# Stepwise substitutions in a nanobody against a MerR family regulator

Our target is a MerR family transcriptional regulator from Gammaproteobacteria.

Target sequence, possibly a single domain of the protein: MTKQQLSGLLLDDECYLTLNELCQACMTQTEWVIELVEEGILEPAGSEVDNWRFSGPSLSRARTVHHLQHDLGVNMAGAALALDLMEEIKLMRERLSMLERHY

Starting nanobody, numbered sequentially along the chain: QVQLQESGGGLVQAGGSLRLSCAASGTISSIDQGGWYRQAPGKERELVASISSNGYTNYADSVKGRFTISRDNAKNTVYLQMNSLKPEDTAVYYCAVNQEDAEVPGEYVLYWGQGTQVTVSS

Predicted structure:
Amino acid sequence: MTKQQLSGLLLDDECYLTLNELCQACMTQTEWVIELVEEGILEPAGSEVDNWRFSGPSLSRARTVHHLQHDLGVNMAGAALALDLMEEIKLMRERLSMLERHY
Amino acid sequence: QVQLQESGGGLVQAGGSLRLSCAASGTISSIDQGGWYRQAPGKERELVASISSNGYTNYADSVKGRFTISRDNAKNTVYLQMNSLKPEDTAVYYCAVNQEDAEVPGEYVLYWGQGTQVTVSS
């Protein structure tokens, strides 16, 4: 196989990543993804590491943290905070857009 | 569509060196991440090394200090310098390239090479 589609944009029940697939999508080691879960950045379905299932938004969140750590030198705790703030800003922008359409 | 061409594999004596190359061609934007994986018979494919667009590298513990990953963005090529090779390094080595889909922002495509055999004799 020469191509593997890895996407955070597919949201149905059959579009999830295993731990191994998420590690491949980020080209990183299992230990890094486990740290993301321990920090609360990712919340996989499943009870144990060997049966974790990650949704499409998990890939986007993981890629964002990777860029924060490696492009900006932000530690894991700071990346978690930055990600939360980015998501809050996105929500606020969506609310502003809705208000502009209704007035 | 991206095609990956691996080269540099072969048979080498323990303690020797090999340099693997992976050239990306086709409808390619800049490589986001490049990496090398390997798979020995009866084992799962494992990450050997990866390098990000800004030069951040990641290595498997078993190869740290012996292997060096690098990239040449002008040539869209990723290299793996393998020194102090051991028989346990024997595997098929696969180049992998990750880049953002030109048609769907935020979606990434992982491309795999066909693999190149590395055999380290004792």

Every structure here is computed, and every gain, loss or tie is an estimate rather than a measurement.

## Step 1: E107->L

We begin in the nanobody's CDR3 with E107->L, which is predicted to leave binding about where it is. The glutamate hydrogen-bonds to the target's Q5 and rests against Q5 and S7. Leucine cannot make that bond, but it keeps touching S7 and reaches the target's L10. Perhaps the new hydrophobic contact makes up for the lost polar one. The starting design remains the incumbent, our best so far.

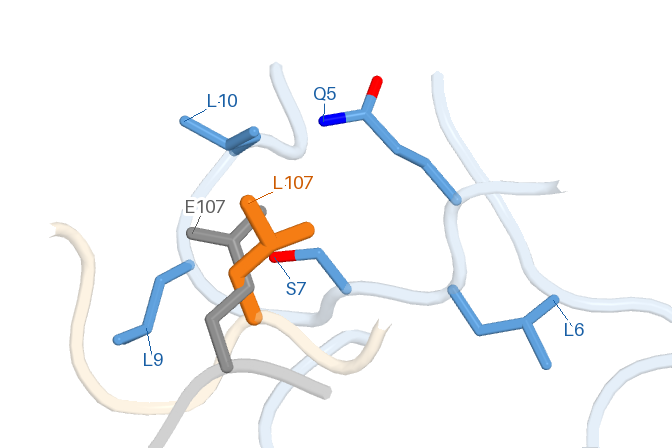
E107->L near target residues Q5, S7 and L10, with the old side chain in gray, the new one in orange and the target's residues in blue. Only one of the repeated predictions is pictured each time, with dashes for its possible hydrogen bonds; only those that persist from model to model count as bonds in the text.

## Step 2: Q33->A

Over in CDR1, Q33->A is expected to hurt. The glutamine lies against the target's M27 and hydrogen-bonds to both R63 and the backbone of C26. With alanine, no reliable bound arrangement emerges, so we have no new contacts to inspect. A lone methyl group may simply leave too much of this space empty. We keep Q33.

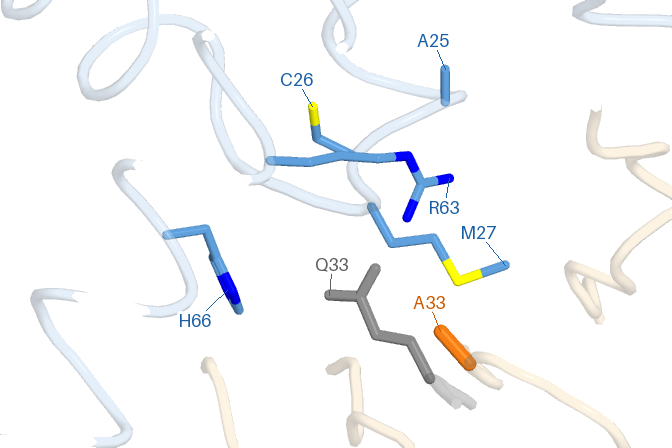
Q33->A beside target residues C26, M27 and R63.

## Step 3: V109->S

The calculation is indifferent to V109->S in CDR3. Valine leans on the target's K3, and serine does the same, although it is smaller and polar. That suggests this contact depends little on a hydrophobic side chain. The incumbent stands.

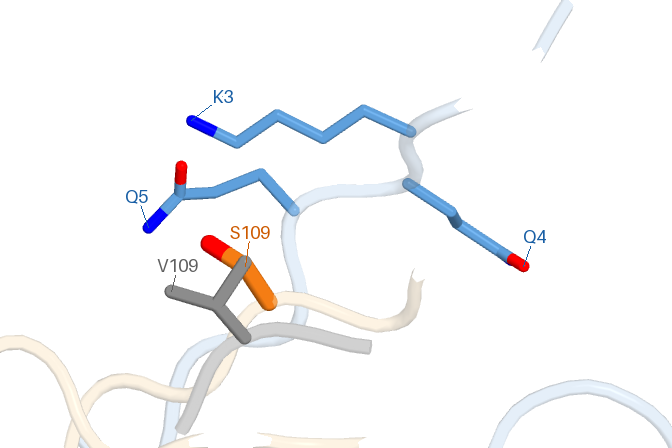
V109->S with target residues K3, Q4 and Q5.

## Step 4: Y111->I

Two residues along, Y111->I has no appreciable effect on predicted binding. The tyrosine sits against the target's K3, whereas isoleucine meets the target's L6. The nanobody's neighboring W112 also picks up a contact with the target's Q24. The aromatic ring looks replaceable, but the exchange earns nothing, and tyrosine stays.

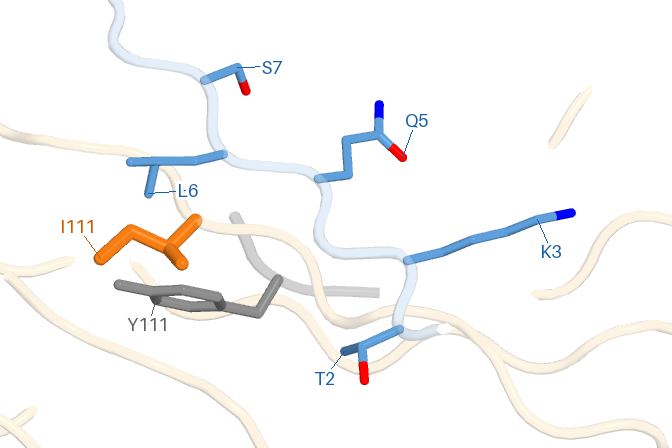
Y111->I among target residues K3, Q5 and L6.

## Step 5: S50->L

Now to CDR2, where S50->L is predicted to diminish binding sharply. Look at what this small residue does: it nestles against the target's M27 and hydrogen-bonds to its backbone. The leucine variant cannot be placed on the target with confidence. Leucine might seem a natural partner for methionine, but it has no hydroxyl and needs more room, and either could be the problem. We retain serine.

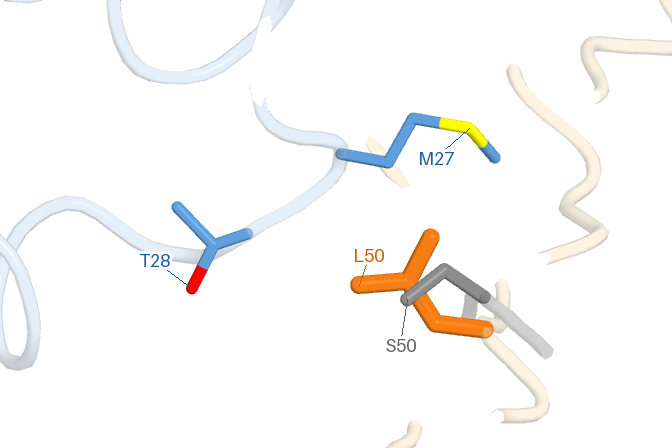
S50->L next to target residues M27 and T28.

## Step 6: L110->Y

The calculation strongly disfavors L110->Y. This CDR3 leucine pairs backbone to backbone with the target's Q4, while its side chain touches L6 and Q24. With tyrosine, the model finds no convincing complex. Tyrosine has the same backbone groups to offer, so the likely trouble is its long, rigid ring and polar tip, which may not fit where leucine does. The incumbent is unchanged.

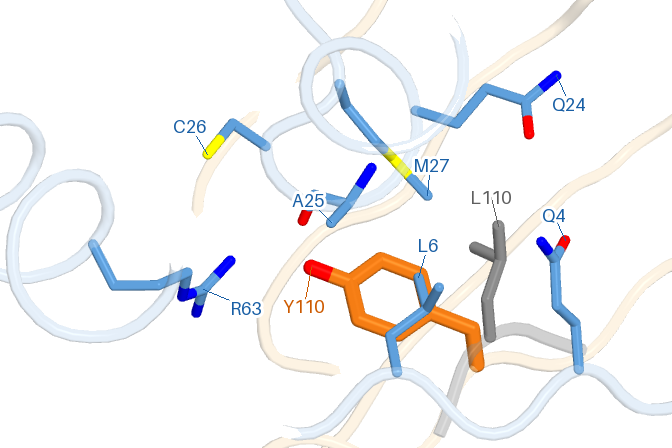
L110->Y laid onto the earlier design's pose, with target residues Q4, L6 and Q24.

## Step 7: A96->I

At the base of CDR3, A96->I is expected neither to help nor to hurt. Alanine only grazes the target's M27, and isoleucine makes fuller contact with it. Elsewhere, the nanobody's L47 gains the target's M27 as a neighbor, L110 gains A25, and W112 gains Q24. You might expect a reward for all that packing, and the contacts do not explain its absence. Alanine stays.

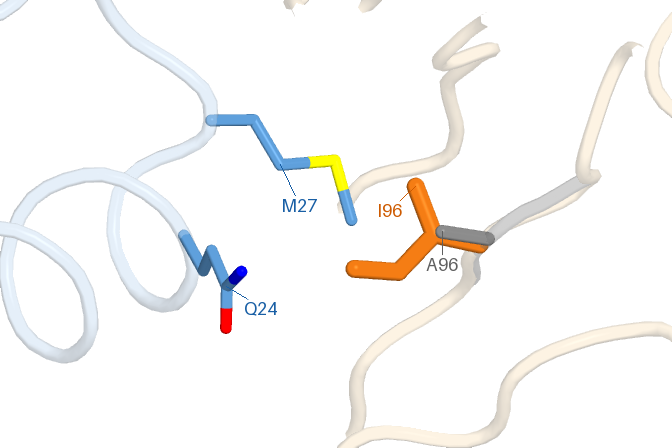
A96->I facing target residues Q24 and M27.

## Step 8: N54->A

N54->A, in CDR2, comes out about even in the calculation. Asparagine donates a hydrogen bond to the target's D71, while alanine merely touches that residue. The bond therefore seems to contribute little, as often happens when water can satisfy the same groups. With nothing gained, we keep the incumbent.

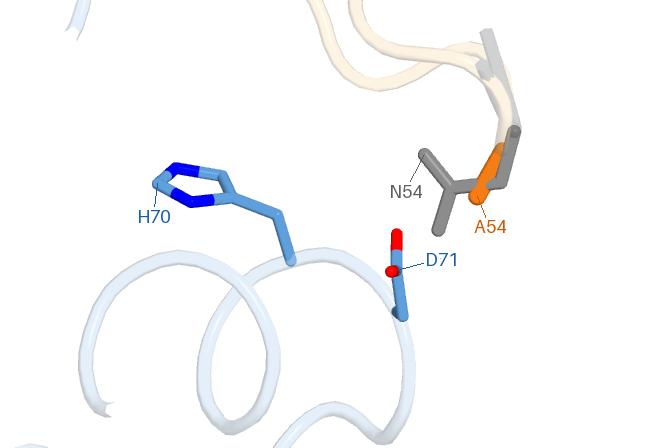
N54->A near target residues H70 and D71.

## Step 9: S52->D

Predicted binding holds steady with S52->D, also in CDR2. Serine hardly reaches the target's H66, but aspartate accepts a hydrogen bond from it. Meanwhile, the nanobody's N54 loses its bond to the target's D71, and W112 comes against the target's Q24. These small changes may offset one another. The substitution is not carried forward.

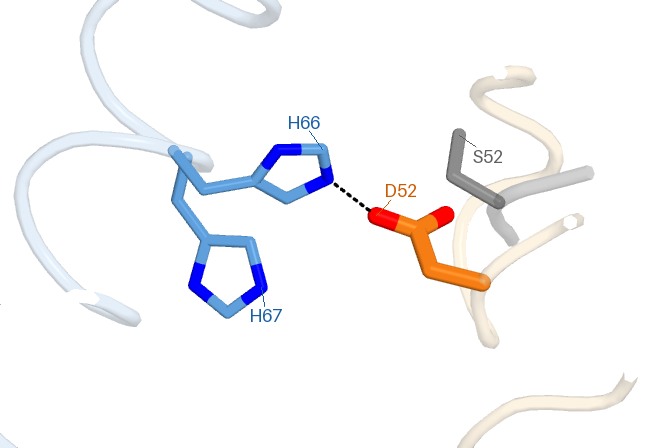
S52->D alongside target residues H66 and H67.

## Step 10: E107->Q

Back in CDR3, E107->Q is predicted to make little difference. Glutamine has the length of glutamate without the charge. It loses the hydrogen bond to the target's Q5 and only brushes Q5, S7 and L10. Taken with the leucine result, this suggests that the original glutamate does little for the interface. The starting design is still the incumbent.

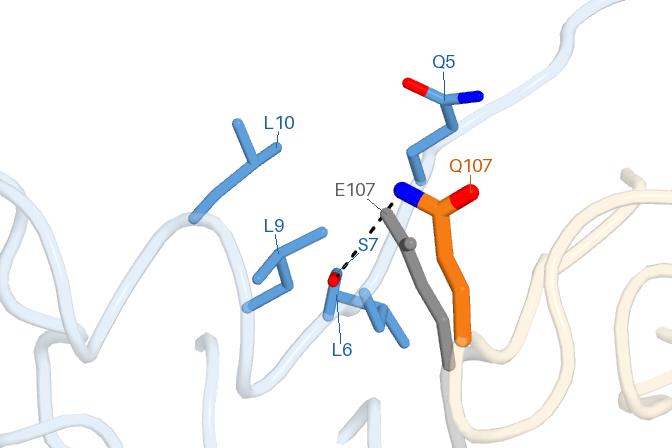
E107->Q with target residues Q5, S7 and L10.

## Step 11: E107->D

At the same position, E107->D is predicted to boost binding. Aspartate keeps the charge and is one methylene shorter. It gives up the target's Q5, stays against S7, and hydrogen-bonds to both S7 and the backbone of G8. The nanobody also gains hydrogen bonds from N58 to the target's Q29 and from D101 to the target's Q5.

Charge alone cannot be the explanation, because glutamate has it too. More plausibly, the shorter reach puts the carboxylate where the target can meet it. This variant becomes the incumbent.

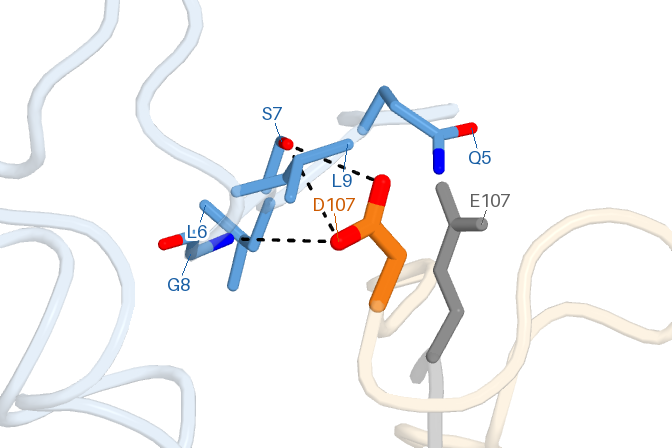
D107 replacing E107, the substitution E107->D, beside target residues Q5, S7 and G8.

## Step 12: D107->Y

Against that new incumbent, D107->Y is expected to hurt badly. It removes the carboxylate that bonds to the target's S7 and G8, and no trustworthy binding geometry is found. Leucine and glutamine were tolerated here in the starting design, so the missing charge is probably only part of the story. The bulky ring may be hard to accommodate. We stay with D107.

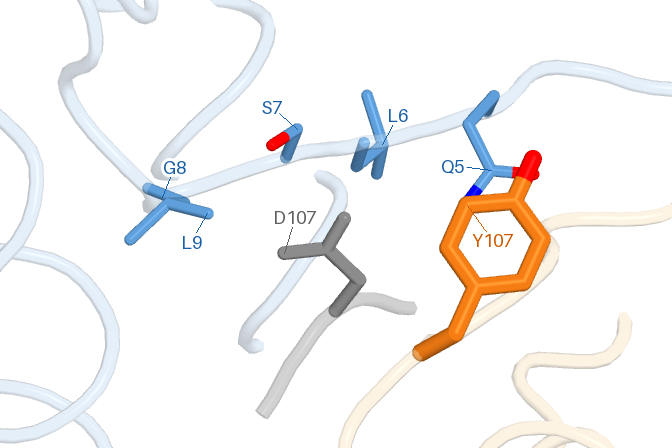
D107->Y superimposed on the earlier design's pose, with target residues Q5, S7 and G8.

## Step 13: N98->L

The calculation favors N98->L, another CDR3 substitution. Asparagine hydrogen-bonds to the backbone of the target's A25 and touches M27. Leucine gives up both interactions and settles against A25 itself. In addition, the nanobody's Q33 gains a hydrogen bond to the target's H66, and W112 meets the target's T2.

Why would losing a hydrogen bond pay? Burying an amide costs it its water, so a nonpolar side chain of similar size may suit this spot better. The incumbent now carries D107 and L98.

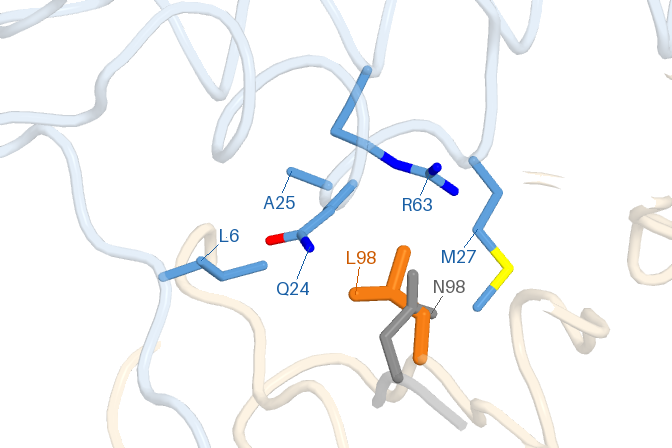
N98->L near target residues A25, M27 and R63.

## Step 14: L110->R

L110->R is predicted to diminish binding severely. In the incumbent, this CDR3 leucine still pairs with the backbone of the target's Q4 and lies against Q4 and Q24. The arginine variant yields no dependable model of the complex. Like tyrosine, arginine is longer and more polar than leucine, so both results point toward a need for a compact hydrophobic side chain. Leucine remains.

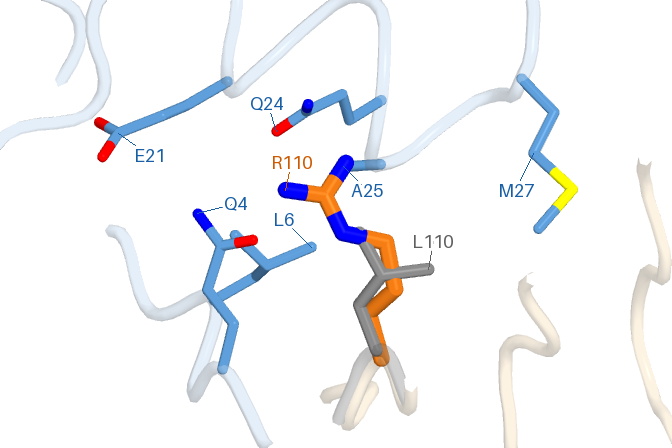
L110->R placed on the earlier design's pose, with target residues Q4, Q24 and A25.

## Step 15: Q33->P

Returning to CDR1, Q33->P is expected to help. The glutamine touches the target's M27 and hydrogen-bonds to R63, H66 and the backbone of C26. Proline makes none of those bonds and instead sets its ring against M27 and R63. So the poor showing of alanine need not reflect lost hydrogen bonds. Proline may supply bulk or loop rigidity that alanine lacks.

The nanobody also shifts on the target. Its D32 gains a hydrogen bond to the target's H67, and framework Y37 meets the target's Q24 and bonds to its backbone. In CDR3, D101 loses its bond to the target's Q5, D107 leaves S7, and Y108 no longer pairs with L6. Instead, the backbones of Y108 and L110 pair with the target's L11 and L9. With so much moving, we cannot assign the gain to the proline's own contacts alone. P33 joins D107 and L98 in the incumbent.

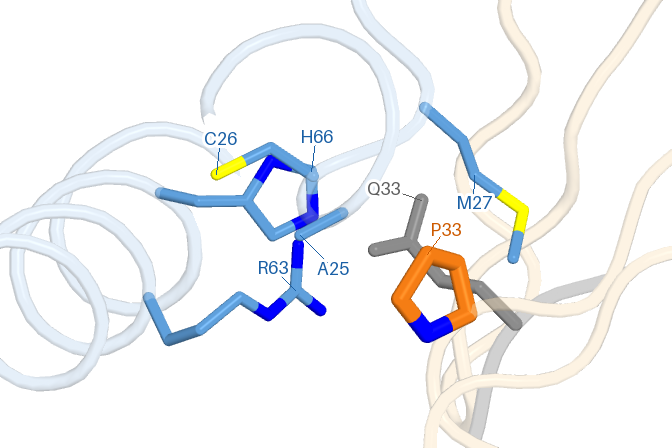
Q33->P among target residues C26, M27, R63 and H66.

## Step 16: S50->Y

In CDR2, S50->Y is heavily disfavored by the calculation. Even after the shift, serine hugs the target's M27 and bonds to its backbone. With tyrosine, the placement of the nanobody becomes uncertain. Tyrosine does have a hydroxyl, but far out on a ring. Together with leucine, it suggests that this site has little room to spare. We keep S50.

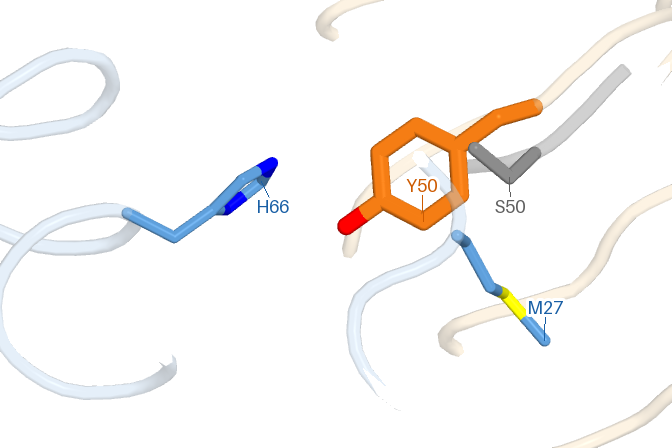
S50->Y by target residues M27 and H66.

## Step 17: G106->K

G106->K, in CDR3, is predicted to diminish binding greatly. Glycine only skims the target's L11 and S60, whereas lysine brings a positive charge close to the target's K90. The nanobody's P33 loses contact with the target's R63, S52 with H66, and N54 with D71. A new backbone hydrogen bond from D32 to the target's R63, and contact between L110 and the target's Q24, do not compensate. Repulsion is a plausible cause, although the loop may also need glycine's flexibility. The incumbent holds.

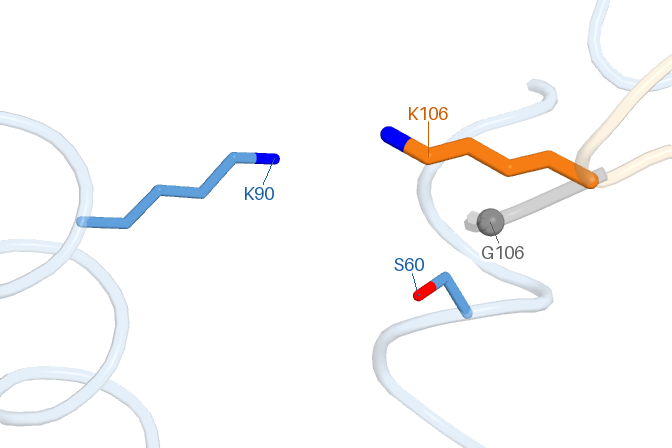
G106->K with target residues S60 and K90.

## What this target asks of a binder

The best design overall carries Q33->P + N98->L + E107->D. The calculation favors it over the start by a wide margin and models its interface with confidence.

Final nanobody: QVQLQESGGGLVQAGGSLRLSCAASGTISSIDPGGWYRQAPGKERELVASISSNGYTNYADSVKGRFTISRDNAKNTVYLQMNSLKPEDTAVYYCAVLQEDAEVPGDYVLYWGQGTQVTVSS

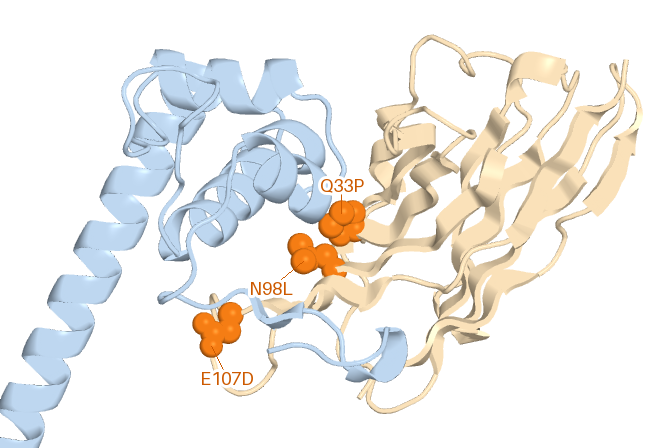
The whole final complex, with the target in pale blue, the nanobody in pale orange and the side chains that differ from the start as orange spheres.

The predictions favor a close fit around the target's M27, supplied by the nanobody's P33, L47, S50 and A96. Position 50 does best as a small serine that can bond to the target's backbone. Position 33 does best as proline, and position 98 as a hydrophobic leucine, which ends up against the target's A25, L59 and R63.

They also favor CDR3 running along the target's L9 to L11 strand, held by the backbones of Y108 and L110, with a compact leucine side chain at 110. Polar contacts complete the modelled interface: the nanobody's D32 forms a salt bridge with the target's R63 and a hydrogen bond with H67, while Y37 bonds to the target's Q24 and Y59 to Q29.

Aspartate is the favored residue at 107, with a caveat. It wins before the shift, and afterward sits near the target's like-charged D12, so its advantage there is untested. The nanobody's positions 52, 54, 96, 109 and 111 each tolerate the substitution tried, also before the shift.

Finally, the predictions argue against bulk at position 50, alanine at 33, tyrosine at 107, long or polar side chains such as tyrosine and arginine at 110, and a lysine at 106 facing the target's K90.